User: How can a nanobody grip a mostly helical site where greasy side chains lie among polar and charged ones? The target is the terminase small subunit from Morganellaceae.

Target sequence: MIMTIKRPRKPPARKPTPLNAQMERFCQEYLKAPDNQTDAAIAAGYAPGSACKRASVLMADPRIQERIAQLMQQRNKRTKMSADSG

Starting nanobody: QVQLVETGGGLVQAGGSLRLSCAASGNTFNIINRGWYRQAPGKQRELVAAINSGGNIVYADSVQGRFTISRDNAKNAVYLQMNSLTPEDTAVYFCNALKRSRGRPPSIYPYWGQGTQVTVSS

Model: It has to cover the greasy surface while giving buried polar groups partners. All structures and binding effects here are predicted, not measured. Numbering runs sequentially along each chain, without an antibody scheme.

User: Is R100->V + P106->H + S107->H, in the binder's CDR3, an upgrade?

Model: No, a predicted downgrade. V100 loses arginine's salt bridge to target D35 and hydrogen bond to the target's P34 backbone. Both histidines make contact and binder R102 picks up D35, but apparently that doesn't compensate.

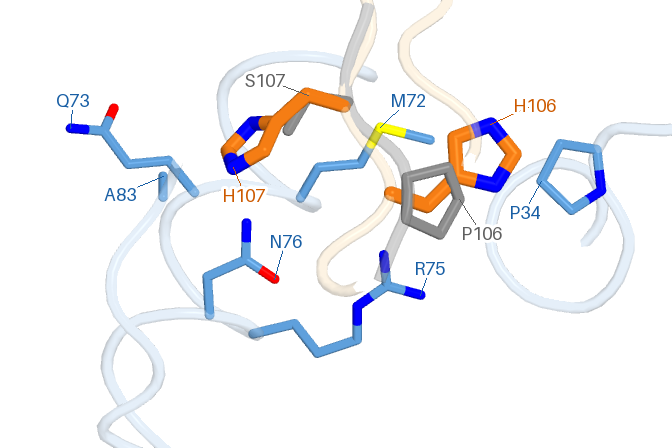
P106->H and S107->H near target P34, Q73 and N76, with the old binder overlaid on the new pose, old side chains gray, new ones orange and target residues blue. In every panel, a dashed line is a polar contact in that particular model; a bond that most other predictions lack is treated as absent in the text.

User: How does V58->S + N96->T + Y109->G look for binding?

Model: Very poor; predicted binding deteriorates sharply, and no reliable pose emerges. In the parent sequence, V58 rests against target S56 and V57, N96 hydrogen-bonds to target Q65, and Y109 has no lasting contact. Any of the swaps could be responsible.

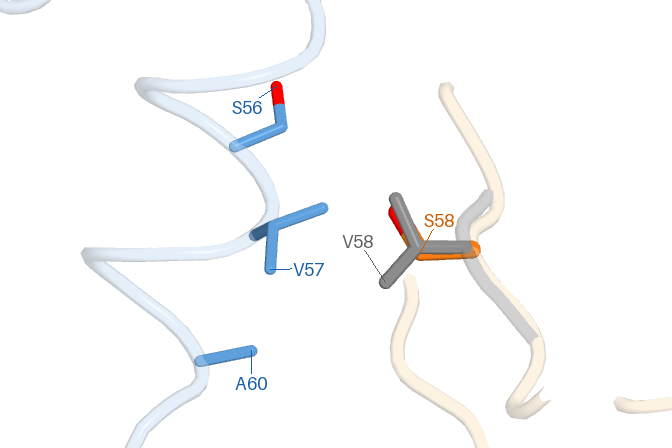
V58->S overlaid on the earlier pose, near target S56, V57 and A60.

User: Is binding enhanced by I108->H?

Model: No, it is predicted to diminish. Isoleucine lies against target Q65, I68, A69 and M72. Histidine keeps I68 and hydrogen-bonds to target Y30, while binder S107 loses its bond to target N76. A polar ring probably suits this largely greasy patch less well.

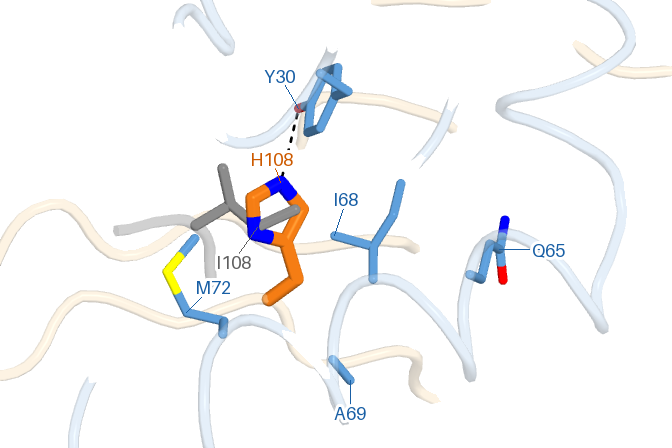
I108->H among target Y30, I68, A69 and M72.

User: Is R100->G an upgrade?

Model: No, a computed downgrade. Glycine has no side chain to reach target P34 or D35, and binder I108 also slips off target Q65.

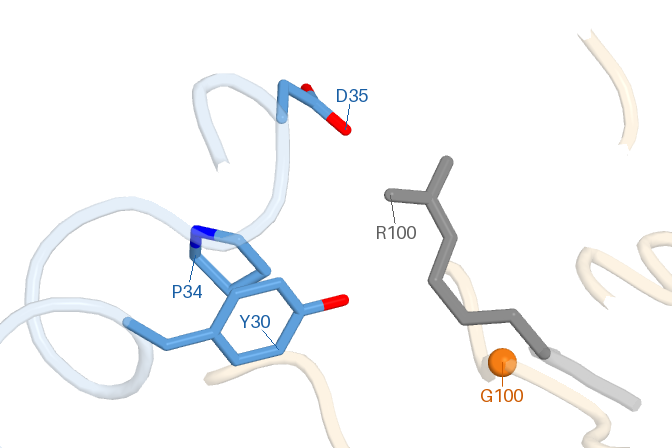
R100->G beside target Y30, P34 and D35.

User: How does S107->R look?

Model: Very poor; modelled binding falls steeply. Serine hydrogen-bonds to target N76. Arginine may be too long for that spot, but without a dependable pose this is a guess.

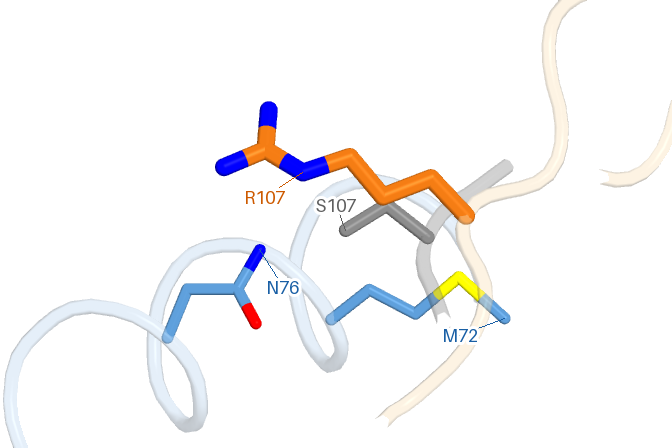
S107->R near target M72 and N76.

User: Does I108->L enhance binding?

Model: Yes, predicted binding is enhanced, and this becomes the parent sequence. Leucine sits against just I68 and A69 of isoleucine's four target partners, so the contacts don't explain the gain. Greasy bulk that branches farther from the backbone may fit this helix better.

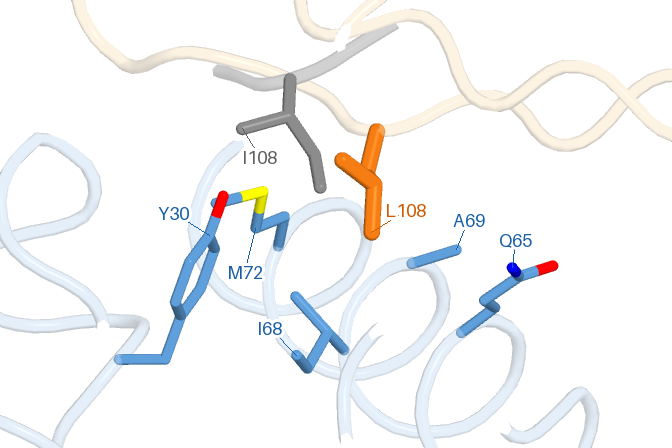
I108->L among target Q65, I68, A69 and M72.

User: Is P110->A an upgrade?

Model: No, a large predicted downgrade. Proline only grazes target Q65 and A69, and alanine only Q65, yet the pose shifts, with binder R102 reaching target D35. Proline may help shape CDR3 in a way alanine cannot.

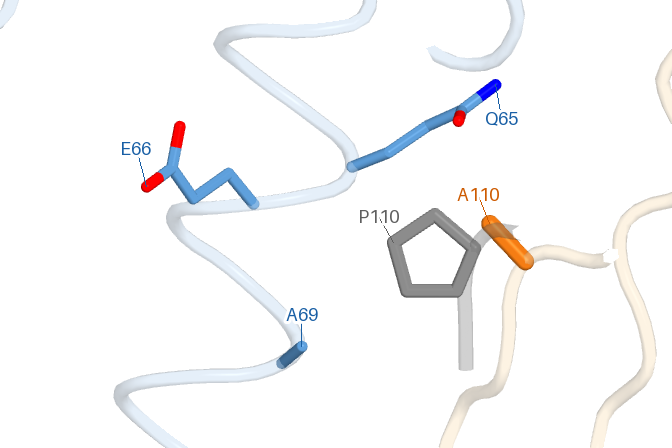
P110->A near target Q65, E66 and A69.

User: How does N33->L, in CDR1, look?

Model: Unremarkable, with computed binding about unchanged, so the parent sequence stays. Asparagine skims target M59, A60 and Q65. Leucine settles against A60, and binder Q44 against target P16, to no clear benefit.

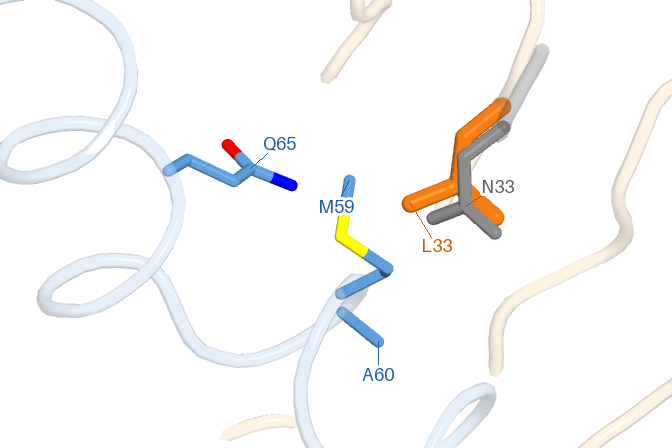
N33->L beside target M59, A60 and Q65.

User: Is binding enhanced by N33->T?

Model: No, it is greatly diminished in the prediction, with no trustworthy pose. Asparagine's faint contacts don't account for that. Since leucine is tolerated, threonine's branching next to the backbone may disturb the loop.

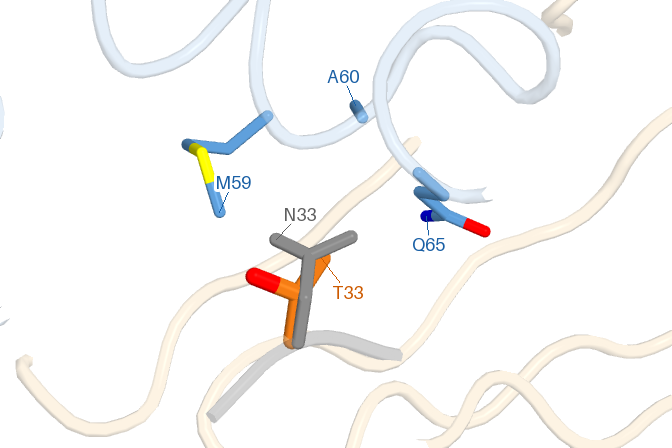
N33->T near target M59, A60 and Q65.

User: Is R100->L an upgrade?

Model: Yes, a predicted upgrade, and it is carried forward. Arginine's hydrogen bonds to target Y30 and P34 go, as does its salt bridge, but leucine stays against P34 while binder R102 pairs with target D35. Two residues seem to divide the work, one covering the proline ring and one meeting the charge.

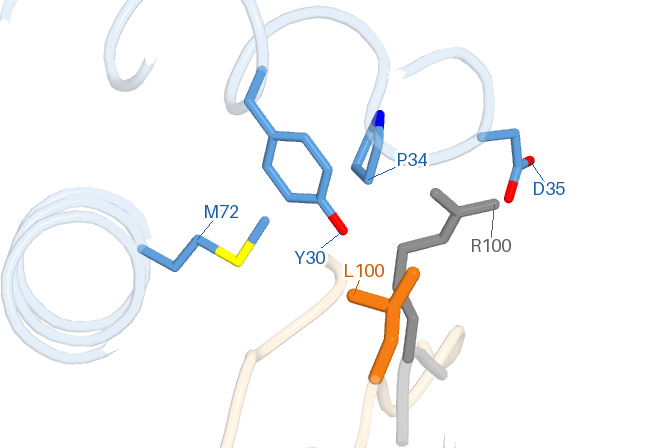
R100->L among target Y30, P34, D35 and M72.

User: How does L100->Q + S107->G + L108->I look?

Model: Very poor; expected binding drops sharply. Q100 merely brushes target P34 and D35, and G107 loses the bond to target N76, although I108 meets target Y30, I68 and M72. The swaps' separate effects are unresolved.

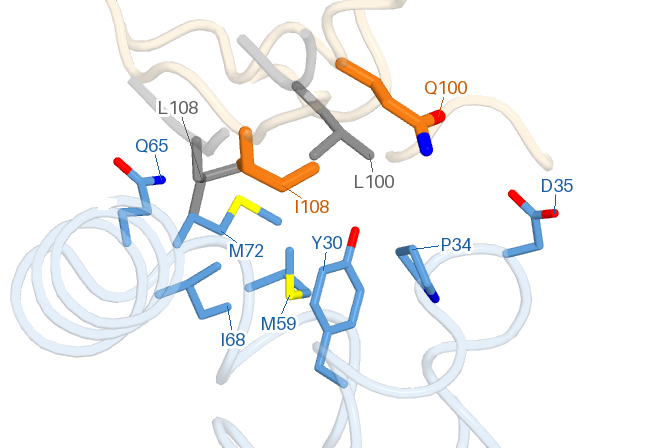
L108->I and L100->Q near target Y30, P34, I68 and M72.

User: Does L100->A enhance binding?

Model: No, modelled binding is greatly diminished. Alanine appears too short to reach target P34, and the bridge from binder R102 to target D35 also disappears.

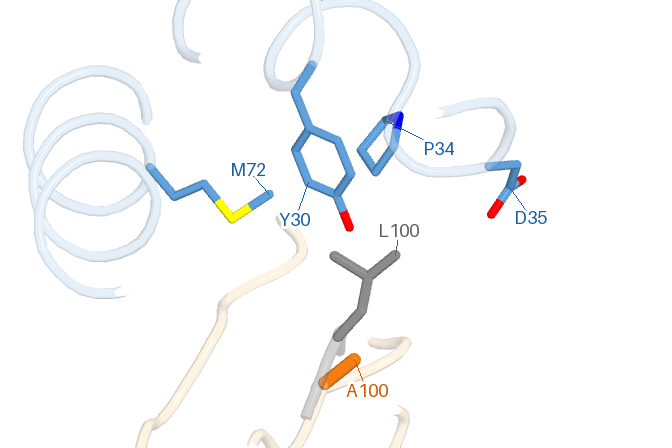
L100->A beside target P34 and D35.

User: Is L100->I an upgrade?

Model: No, a computed downgrade. Both isomers lie against target P34, so the contacts don't separate them. As at binder position 108, the branch point may matter.

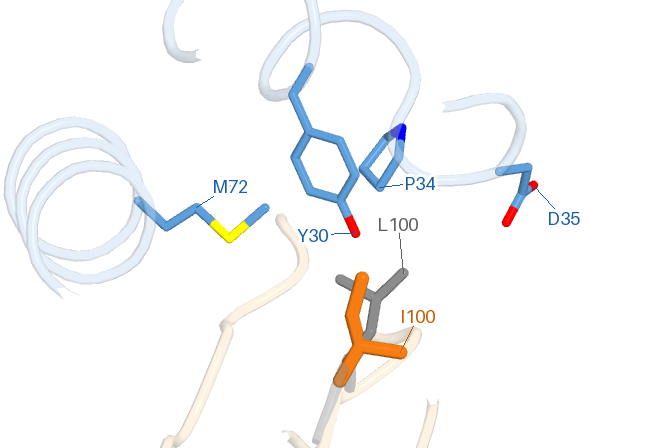
L100->I near target Y30, P34 and M72.

User: How does N96->S look?

Model: Very poor; predicted binding deteriorates badly. The hydrogen bond to target Q65 vanishes and the pose moves. Serine is probably too short to preserve a link that helps position the nanobody.

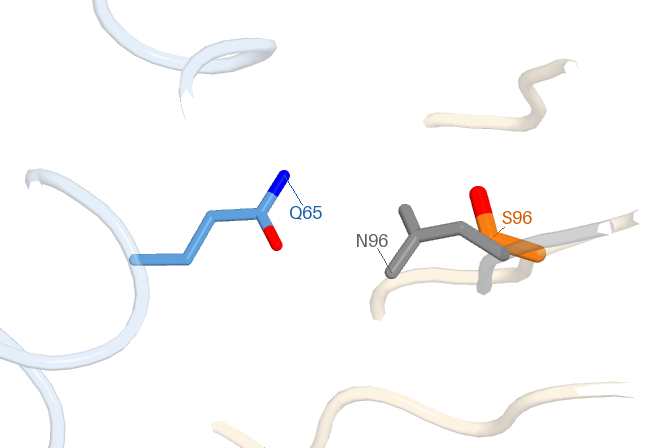
N96->S beside target Q65.

User: Is binding enhanced by N33->K?

Model: No, it is expected to diminish. Lysine presses against target M59 and A60, which asparagine only skims, but placing a charge beside those nonpolar residues may cost more than the contact earns.

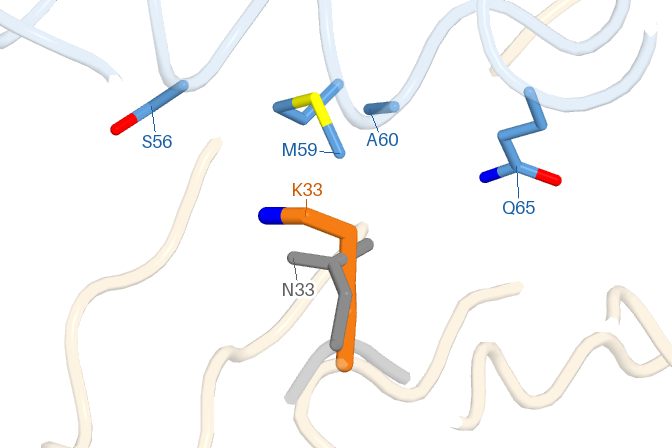
N33->K near target S56, M59, A60 and Q65.

User: Is N33->L + L100->F + P106->N an upgrade?

Model: No, a modelled downgrade. L33 meets target A60, and F100 spans target P34 and M72. N106 also reaches M72 but gives up proline's P34 contact and backbone bond to target R75, while binder S107 loses target N76. Those lost bonds may outweigh the added packing, though no single swap can be blamed.

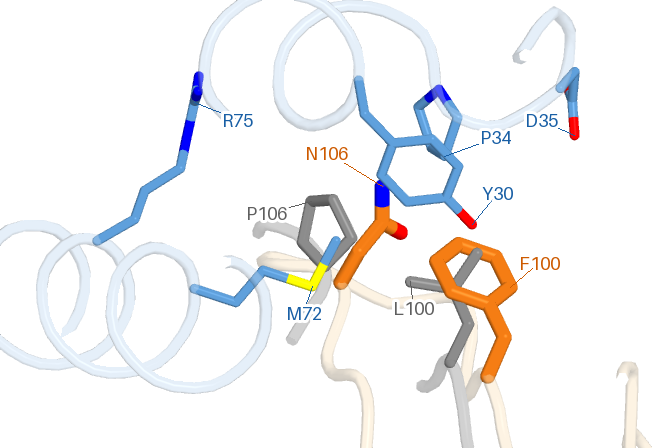
P106->N and L100->F among target P34, M72 and R75.

User: How does N52->F + P106->R + P110->V look?

Model: Promising: predicted binding improves, making this the parent sequence. In CDR2, F52 covers target Q37, S56 and M59, where asparagine hardly reaches the first two. R106 trades proline's contacts for a salt bridge to target D35 and a backbone bond to target N76. V110 leans on target Q65, which proline only grazes. Binder Y37 and N56 also gain hydrogen bonds to target Q65 and S56, respectively. Fuller packing and charge pairing plausibly help, but the credit belongs to the set.

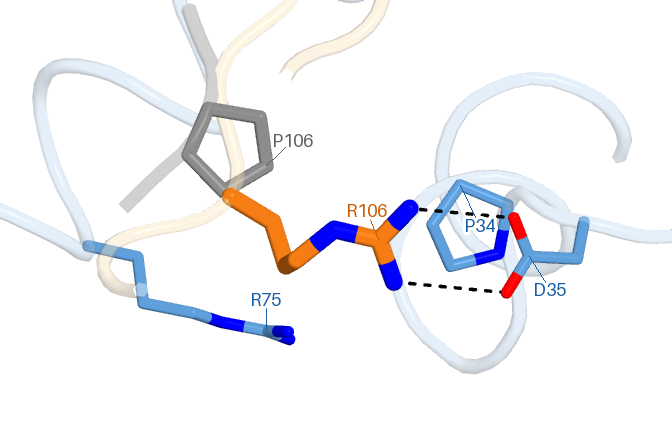
P106->R near target P34, D35 and R75.

User: Does I32->K + R106->K + L108->I enhance binding?

Model: No, computed binding is diminished. K32 replaces faint contacts with a hydrogen bond to target Q37, and I108 touches more of the target than leucine does. K106 lies against target P34 but lacks the bridge to target D35. That loss, or the return to isoleucine, may contribute.

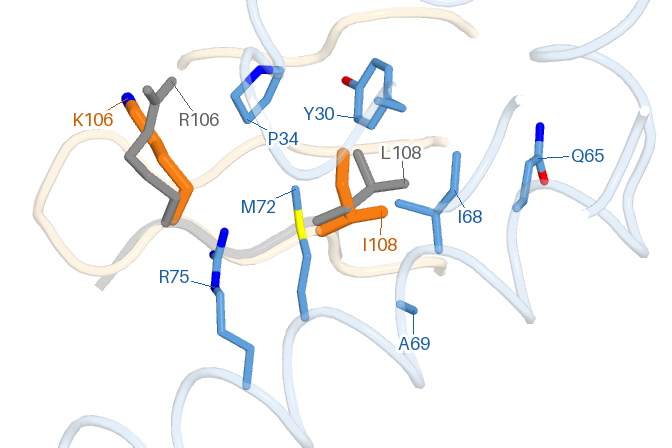
L108->I and R106->K among target Y30, P34, I68, M72 and R75.

User: Which design is best overall, and what does this target want?

Model: The best carries N52->F + R100->L + P106->R + I108->L + P110->V. It is predicted to bind far better than the start, with a confidently modelled interface.

Its sequence: QVQLVETGGGLVQAGGSLRLSCAASGNTFNIINRGWYRQAPGKQRELVAAIFSGGNIVYADSVQGRFTISRDNAKNAVYLQMNSLTPEDTAVYFCNALKLSRGRPRSLYVYWGQGTQVTVSS

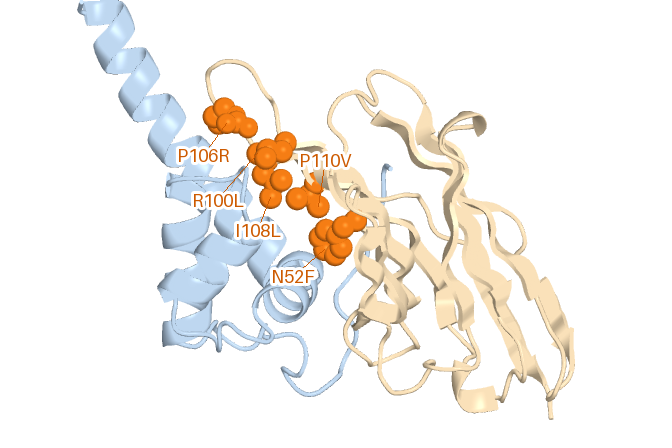
The whole final complex, with the target pale blue, the binder pale orange and side chains that differ from the start as orange spheres.

The predictions favor leucine at binder positions 100 and 108, against target P34 and I68, even over isoleucine. Around them they favor keeping N96 for target Q65 and S107 for target N76. An arginine near target D35 recurs in the better designs, though that bridge alone is not enough. F52, R106 and V110 are favored as a group.

Binder V58 and L98 add packing, as do framework Y37, L47 and W112 around target A60 and P62, though none is tested alone. The predictions argue against tiny side chains at binder position 100, alanine at 110, serine at 96, arginine at 107, histidine at 108, and threonine or lysine at 33. Suitable shape and chemistry appear to count for more than extra contacts.